# Tuning a nanobody against a Rieske iron-sulfur protein

The target is a Rieske (2Fe-2S) domain protein from Betaproteobacteria, a member of a family known for electron transfer.

Target sequence: MEDKETCACAAQAPVNAHRRRIFKIAAVGLMAGMGLQGRSAQAMETVPEELRHATGDRLVEDDAEGEPTPLKLGDLRVGKPLLAFPFDVASKKVRSETRLNKIVLLRLPEAELDAESKAVSAGGVLAFSAICTHMGCDIKTWMSSEKVFACFCHGSKFRPLDHGSVAGGPAPRPLPVLPLKLEGDELVIAGPFATPPGFTAQA

Starting nanobody: QVQLQESGGGLVQAGGSLRLSCAVSGITVSDANSYWYRQAPGKQRELVAIIFPVGSAFYADSAKGRFTISRDNTKNTVYLQMDNLKPEDTAVYYCNALAGDKRYWGQGTQVTVSS

Computed backbone of the complex, before any changes:
């Protein structure tokens, strides 16, 4: 019981949320009335503009030792997922202030990617938000026989080879795609997440 | 129930343009991934374009620079603008949406490009 709410609160929790309570991650409710913001930016209550990743960012491994090093295609092993954060080349800053920027990378043989996956991939590497859309646990497990990402918090499964579609469990929506491209041998973020990362508390 | 209905196909001369429409009911297109595919006689169905809920668009190589996918959220409709059409673009064009765990297909609209 308590591990559920602790898990759900890790990335988006209100400060000092000691009391166990069913709460909605209704970020600032004022955003609901600002239709103009929806066209020019992602949902502001979840990722402040200054913390968002940008097209052209590189990727650096989560919890890597030493200086952050932009990931190259050759750094990824086929079939082994890797957690990463966006890296701003100009400022040399890792964009890790929010878990909502956390990315799961999966390299597969290019022959296994269909046209939809190739359109948003880099050299066989697919990228998604690492934040489960059910309640915000990290997505870091690839089950190769079923071809799914699995979240072991509550059993959500997603299909990386179908743009993150839900394959089972309680997640209410697909895992957000992060478009990638190659520049030389470096993995480069090619656009915003396809949908806002994270979970939405709903009835 | 979810329905996708394509329209706007027809016969056009090479070099011409067409705009396909996909009217969607039963789901909100701004919450779904939307796709255009095509299938020429005797060939496998192939991807043409993608538009994600955030509005980002991606294209197959055969479509880049000539085709544009777009979406009108107030009409719950997805579009494919096809410019500089070639005879090899002759195909049935299908729209598709991914929402949750399911993909939804339209019935298709014929595009025929004469030389």
């Amino acid at each position: 019981m308590e591990d559920k709410e602790t898990c759900a609160c890790a990335a988006q929790a209100p400060v000092n949320a000691h009391r166990r309570r069913i709460f909605k991650i209704a970020a600032v409710g004022l955003m609901a009335g600002m239709g103009l913001q929806g066209r020019s930016a992602q949902a502001m209550e979840t990722v402040p503009e200054e913390l968002r990743h940008a097209t052209g960012d590189r990727l650096v491994e989560d919890d890597a030792e030493g200086e952050p090093t932009p990931l190259k295609l050759g750094d990824l092993r086929v079939g082994k997922p890797l957690l990463a954060f966006p890296f701003d080349v100009a400022s040399k800053k890792v964009r890790s202030e929010t878990r909502l920027n956390k990315i799961v990378l999966l390299r597969l043989p290019e022959a296994e990617l269909d046209a939809e996956s190739k359109a948003v991939s880099a050299g066989g590497v697919l990228a998604f938000s690492a934040i489960c859309t059910h309640m915000g646990c990290d997505i870091k497990t690839w089950m190769s026989s079923e071809k799914v990402f699995a979240c072991f918090c509550h059993g959500s499964k997603f299909r990386p080879l179908d743009h993150g579609s839900v394959a089972g469990g309680p997640a209410p929506r697909p895992l957000p795609v992060l478009p990638l491209k190659l520049e030389g041998d470096e993995l480069v973020i090619a656009g915003p997440f396809a949908t806002p990362p994270g979970f939405t508390a709903q009835a | 129930q979810v329905q996708l209905q394509e329209s706007g196909g027809g016969l056009v001369q090479a070099g011409g343009s067409l705009r396909l429409s996909c009217a969607v009911s039963g789901i909100t297109v701004s919450d779904a991934n939307s796709y255009w595919y095509r299938q020429a006689p005797g060939k496998q169905r192939e991807l043409v374009a993608i538009i994600f809920p955030v509005g980002s668009a991606f294209y197959a190589d055969s479509a880049k620079g000539r085709f544009t996918i777009s979406r009108d959220n107030t009409k719950n409709t997805v579009y494919l603008q096809m410019d500089n059409l070639k005879p090899e673009d002759t195909a049935v064009y299908y729209c598709n949406a991914l929402a949750g765990d399911k993909r939804y297909w339209g019935q298709g609209t014929q595009v025929t490009v004469s030389s």

The target's site combines a helical stretch (Ala115 to Val120) with residues mostly in loops, including His163, Pro179 and Pro192 to Thr195. Numbering runs sequentially along each chain, without an antibody scheme. Nothing here is measured: all structures and outcomes are computed predictions.

## Round 1: L98M

Binder Leu98, in CDR3, rests against target Ser165. Can methionine take its place?

Prediction: The variant ranks far lower, with no reliable pose. Leucine's branched shape may fit better than a flexible chain.

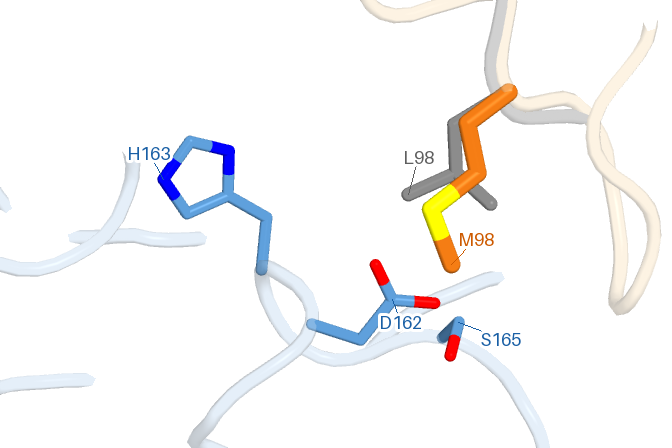
L98M overlaid on the earlier pose near Asp162, His163 and Ser165, with the old side chain gray, the new orange and target residues blue. Here and below, any dashes link polar atoms that lie close in one sampled model; the text follows the consensus of the predictions, so the two can differ.

## Round 2: P53R/S56K

In CDR2, Pro53 meets target Thr195 and Ser56 grazes target Pro192. What do two positive charges do here?

Prediction: The calculation strongly disfavors them and cannot place the binder confidently. Losing proline's rigidity or adding charge could be responsible.

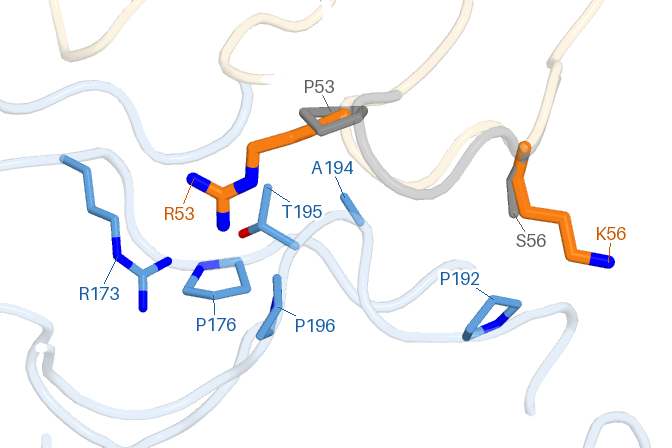
P53R/S56K overlaid on the earlier pose near target Pro192, Ala194 and Thr195.

## Round 3: S56T/F58V/G100N/D101N

Ser56 grazes target Pro192, while Phe58 covers target Val120 and Pro179. In CDR3, Gly100 skims the target around Val166, which Asp101 contacts. How do these mutations fare together?

Prediction: The modelled interaction gets weaker. Asn101 hydrogen-bonds to the target's Val166 backbone, but Val58 trades target Pro179 for Ala119, and binder Arg103 loses its salt bridge to target Asp162. No single mutation can be blamed.

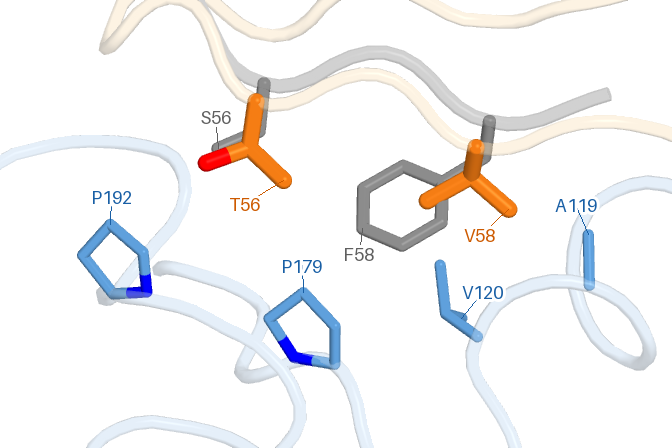
F58V and S56T beside target Ala119, Val120, Pro179 and Pro192.

## Round 4: V54S

CDR2's Val54 lies against target Pro192 and Ala194, sharing a backbone hydrogen bond with the latter. What happens with a smaller, polar residue?

Prediction: Predicted binding is greatly improved, and this becomes the working design. Ser54 keeps the same contacts, and Phe58 gains target Ala119. That hardly explains so large a gain, though serine may let the loop settle more comfortably.

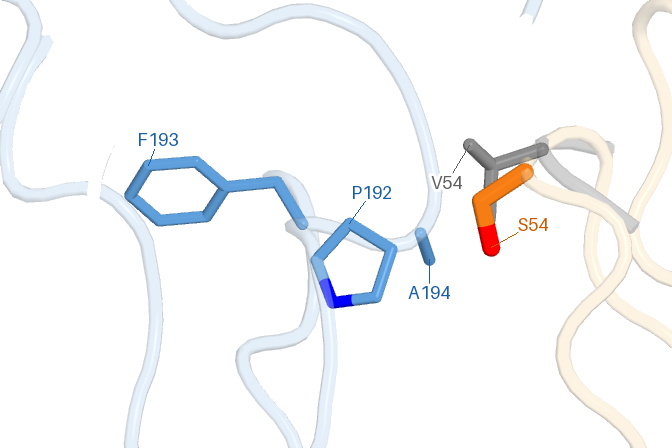
V54S beside target Pro192, Phe193 and Ala194.

## Round 5: L98Y/G100M

Leu98 now touches target Ser165 and Pro174, with Gly100 brushing Pro174 and its neighbors. Is there room for larger side chains?

Prediction: This pair ranks far worse and yields no dependable pose. Crowding against the target is a possible cause.

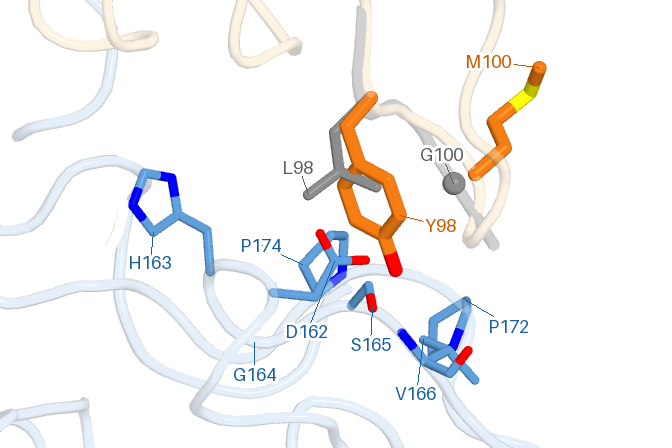
L98Y/G100M overlaid on the earlier pose near target His163, Ser165, Val166 and Pro174.

## Round 6: S54I/F58V/G100W/R103T

Ser54 holds target Pro192 and Ala194, Phe58 spans target Ala119, Val120 and Pro179, Gly100 skims target Pro174, and Arg103 pairs with target Asp162. What comes of replacing them all?

Prediction: The design ranks much lower, its placement uncertain. Added bulk or the removal of arginine's charge might contribute.

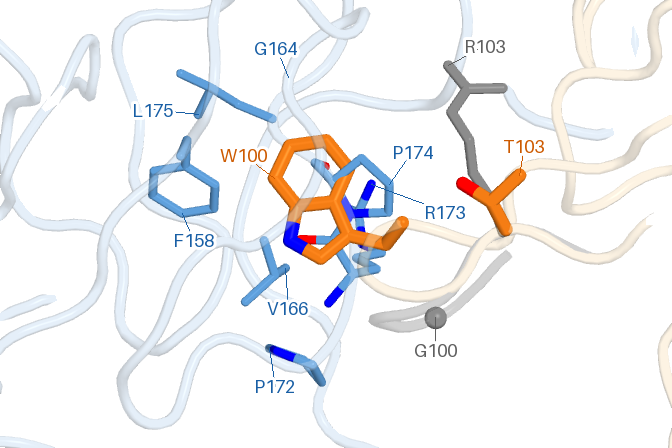
G100W and R103T overlaid on the earlier pose near target Val166, Pro172, Arg173 and Pro174.

## Round 7: N33Y/Y35D/S56N/G100A

In CDR1, Asn33 lightly touches target His163, Ala194 and Thr195, and Tyr35 hydrogen-bonds to His163. Ser56 and Gly100 make only glancing contacts. How does this combination rank?

Prediction: Far lower. Tyr33 gains packing and Ala100 forms a backbone hydrogen bond with target Val166, but Asp35 loses the His163 bond and sits near target Glu116. Repulsion between these acids plausibly contributes.

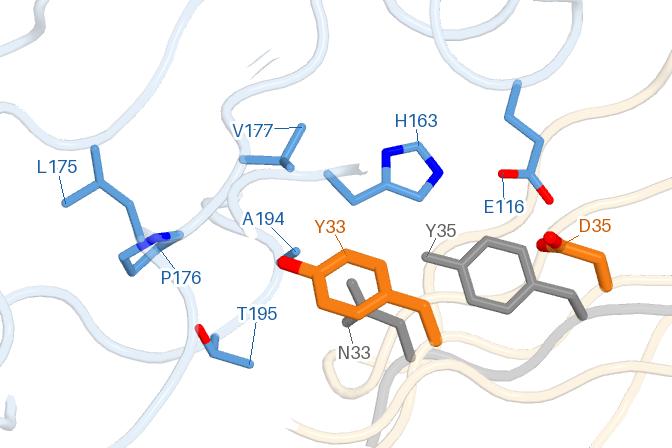
N33Y and Y35D beside target Glu116, His163, Val177 and Ala194.

## Round 8: Y35E/S54A

Tyr35 bonds to target His163, and Ser54 sits against target Pro192 and Ala194. Can glutamate and alanine stand in?

Prediction: Predicted binding is sharply reduced, and no trustworthy pose emerges. Another acid near target Glu116 is a suspect, as is losing serine's hydroxyl.

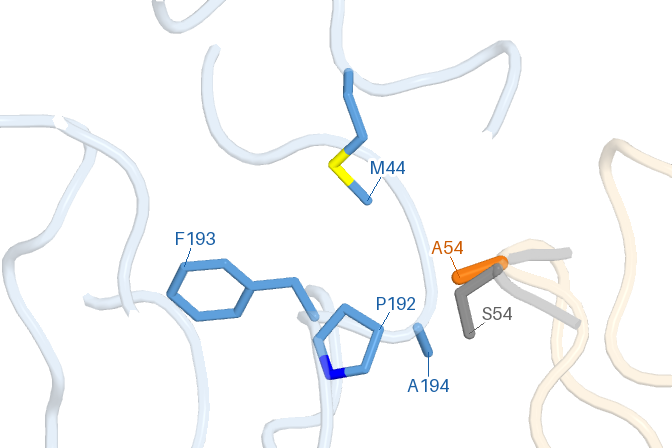
S54A overlaid on the earlier pose near target Pro192, Phe193 and Ala194.

## Round 9: N33F/D101N

Asn33 sits at the fringe of target His163, Ala194 and Thr195, while Asp101 contacts target Val166. What do an aromatic ring and a neutral amide bring?

Prediction: The modelled interaction gets stronger, and both mutations join the working design. Phe33 rests on target Ala194, while Asn101 touches target Ser165 and hydrogen-bonds to the Val166 backbone. Binder Arg103 gains a salt bridge to target Glu116. Extra nonpolar contact may help, though neither mutation is tested alone.

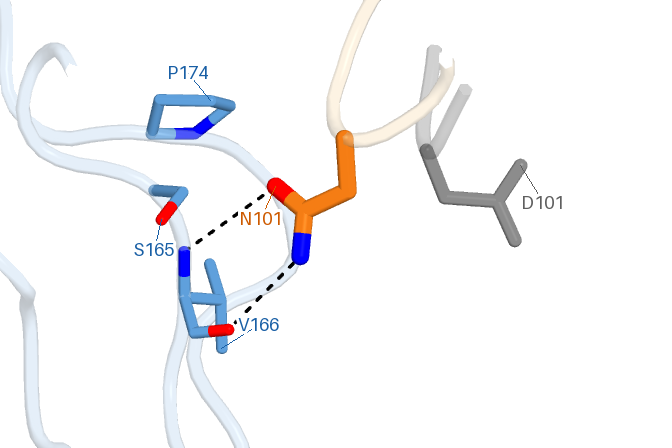
D101N near target Ser165, Val166 and Pro174, with the old binder overlaid on the new pose.

## Round 10: A57I

Ala57, in CDR2, has no lasting contact with the target. Does its size matter?

Prediction: Isoleucine is heavily disfavored by the calculation, leaving the pose unresolved. Contacts do not explain this, but a bulkier residue might distort CDR2.

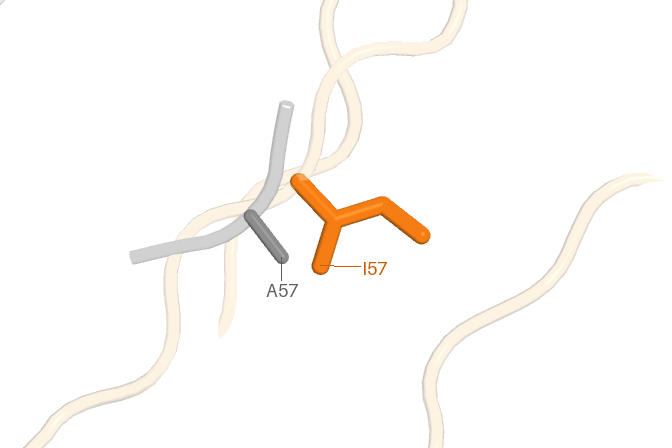
A57I, with no target residue close enough to draw.

## Round 11: F52L/S56T/F58V/G100D

Phe52 contacts target Val120, Val177, Pro179 and Ala194, and Phe58 shares Val120 and Pro179. Ser56 grazes target Pro192, and Gly100 target Pro174. What follows when both rings go as part of this set?

Prediction: The variant ranks higher and becomes the working design. Leu52 keeps target Pro179 and Ala194, Val58 meets target Ala119, and Phe33 gains target His163. Thr56 stays peripheral, Asp100 makes no stable contact, and Asn101 loses its hydrogen bond.

The contacts offer no clear explanation. S56T/F58V also appears in the lower-ranking round 3, so context probably matters.

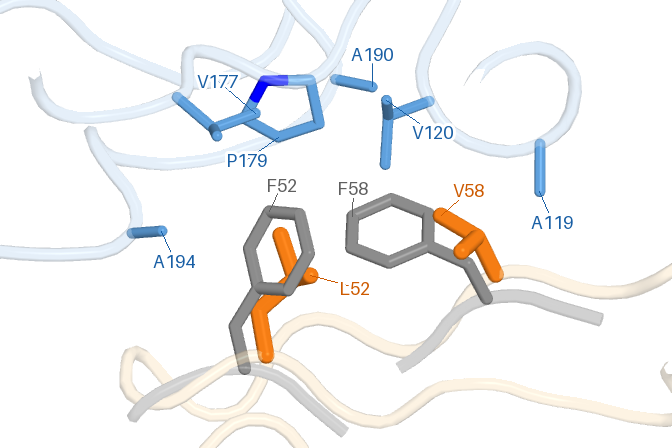
F52L and F58V among target Ala119, Val120, Val177, Pro179 and Ala194.

## Round 12: Y35K

Tyr35 leans on target Glu116 and hydrogen-bonds to target His163. How does a positive charge compare?

Prediction: Lysine ranks worse. It forms a salt bridge with Glu116, and Arg103 gains one with target Asp162, but the His163 bond disappears. Tyrosine's ring and hydroxyl seem to suit this spot better than either charge.

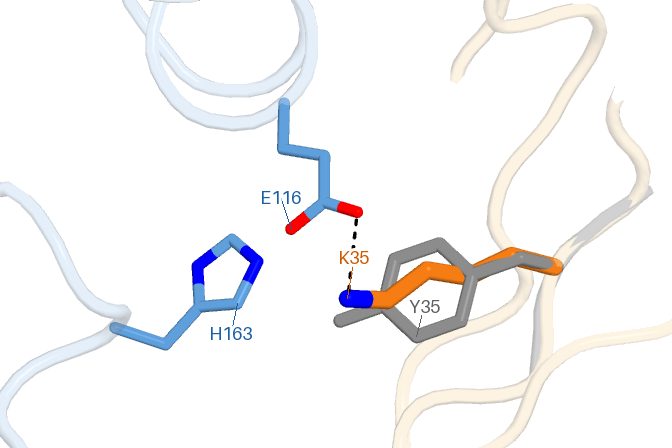
Y35K beside target Glu116 and His163.

## Round 13: Y35I/S54L/T56I/V58W

Tyr35 links target Glu116 and His163, Ser54 bonds to the target's Ala194 backbone, Thr56 skims target Pro192, and Val58 touches target Ala119. What does a more hydrophobic face do?

Prediction: The modelled interaction gets much weaker, and the binder shifts. All the new side chains touch the target, but the hydrogen bonds to His163 and Ala194 are gone. Nonpolar packing apparently fails to compensate.

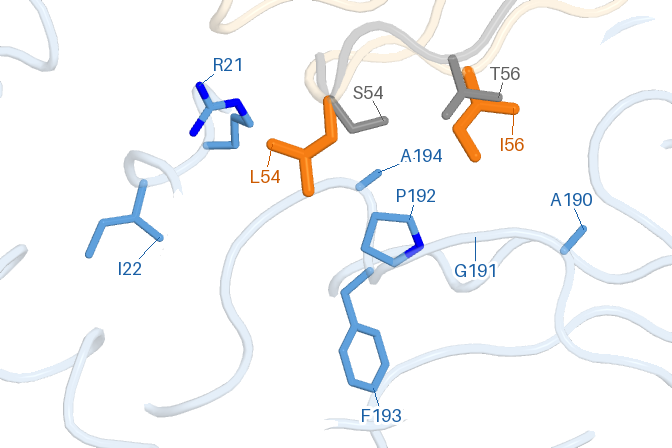
S54L and T56I near target Pro192, Phe193 and Ala194, with the old binder overlaid on the new pose.

## Round 14: S54I/L98T/N101K/R103K

Ser54 adjoins target Pro192 and Ala194. In CDR3, Leu98 contacts target His163, Asn101 brushes target Ser165, and Arg103 pairs with target Glu116. How are these swaps received?

Prediction: They rank far worse, with no convincing pose. The cause cannot be isolated, though every variant that replaces Ser54 or Leu98 fares poorly.

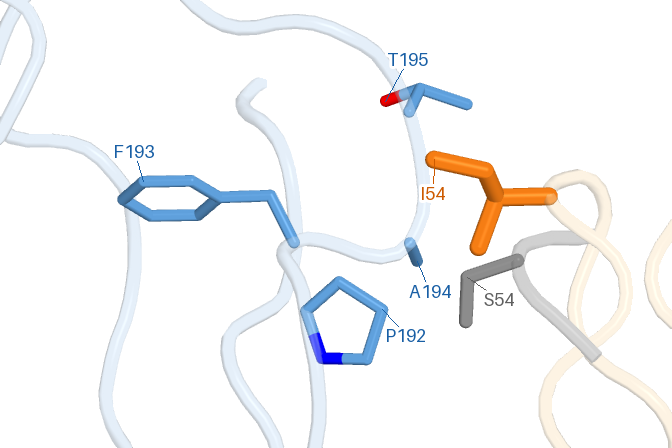
S54I beside target Pro192, Phe193, Ala194 and Thr195.

## Round 15: R103Y

Arg103 forms a salt bridge with target Glu116. Can tyrosine substitute?

Prediction: Predicted binding is greatly reduced. The pose moves, and Tyr103 lands against target Ala8. The lost charge pairing probably helps orient the nanobody.

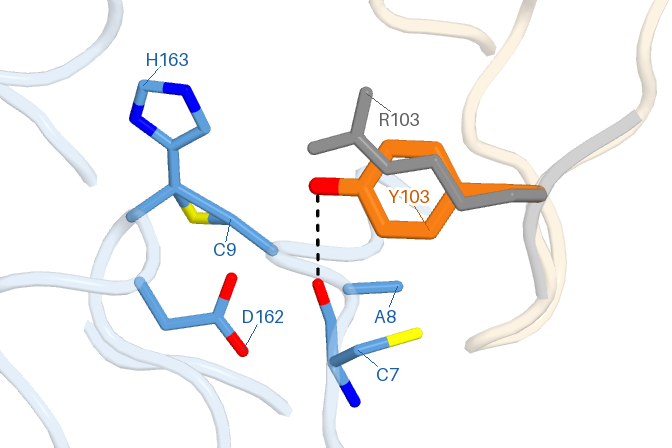
R103Y with target Ala8, Asp162 and His163, the old binder overlaid on the new pose.

## What this target wants

The best design comes from round 11 and carries N33F/F52L/V54S/S56T/F58V/G100D/D101N. It ranks far above the start, with a confidently predicted interface.

Final sequence: QVQLQESGGGLVQAGGSLRLSCAVSGITVSDAFSYWYRQAPGKQRELVAIILPSGTAVYADSAKGRFTISRDNTKNTVYLQMDNLKPEDTAVYYCNALADNKRYWGQGTQVTVSS

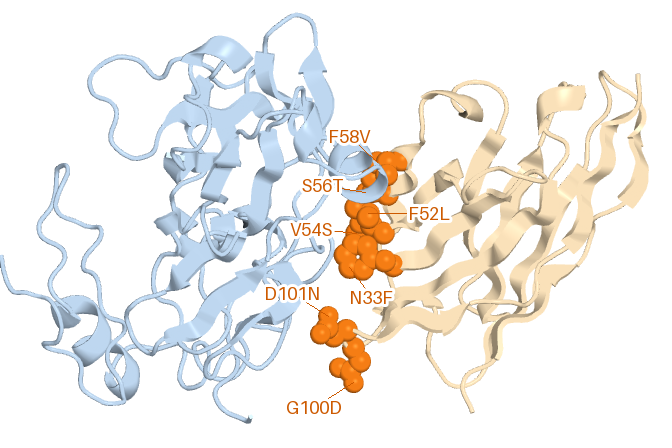
The final complex, with the target pale blue, the binder pale orange and mutated side chains as orange spheres.

The predictions favor surrounding target Glu116 with a hydrogen bond from framework Tyr37, a salt bridge from Arg103, and packing from Leu47 and Ile50. Target His163 takes a hydrogen bond from binder Tyr35 and nonpolar contact from Phe33 and Leu98.

In CDR2, they favor small, polar Ser54 against the target's Pro192 and Ala194, the only gain traced to a single mutation. Binder Pro53, Leu52 and Val58 supply compact hydrophobic contacts nearby, the last two supported only in combination.

The calculations argue against charge at binder position 35, isoleucine at 57, and replacing Leu98 or Arg103. Bulky residues at 54 and 100 also look risky, although they appear only alongside other mutations.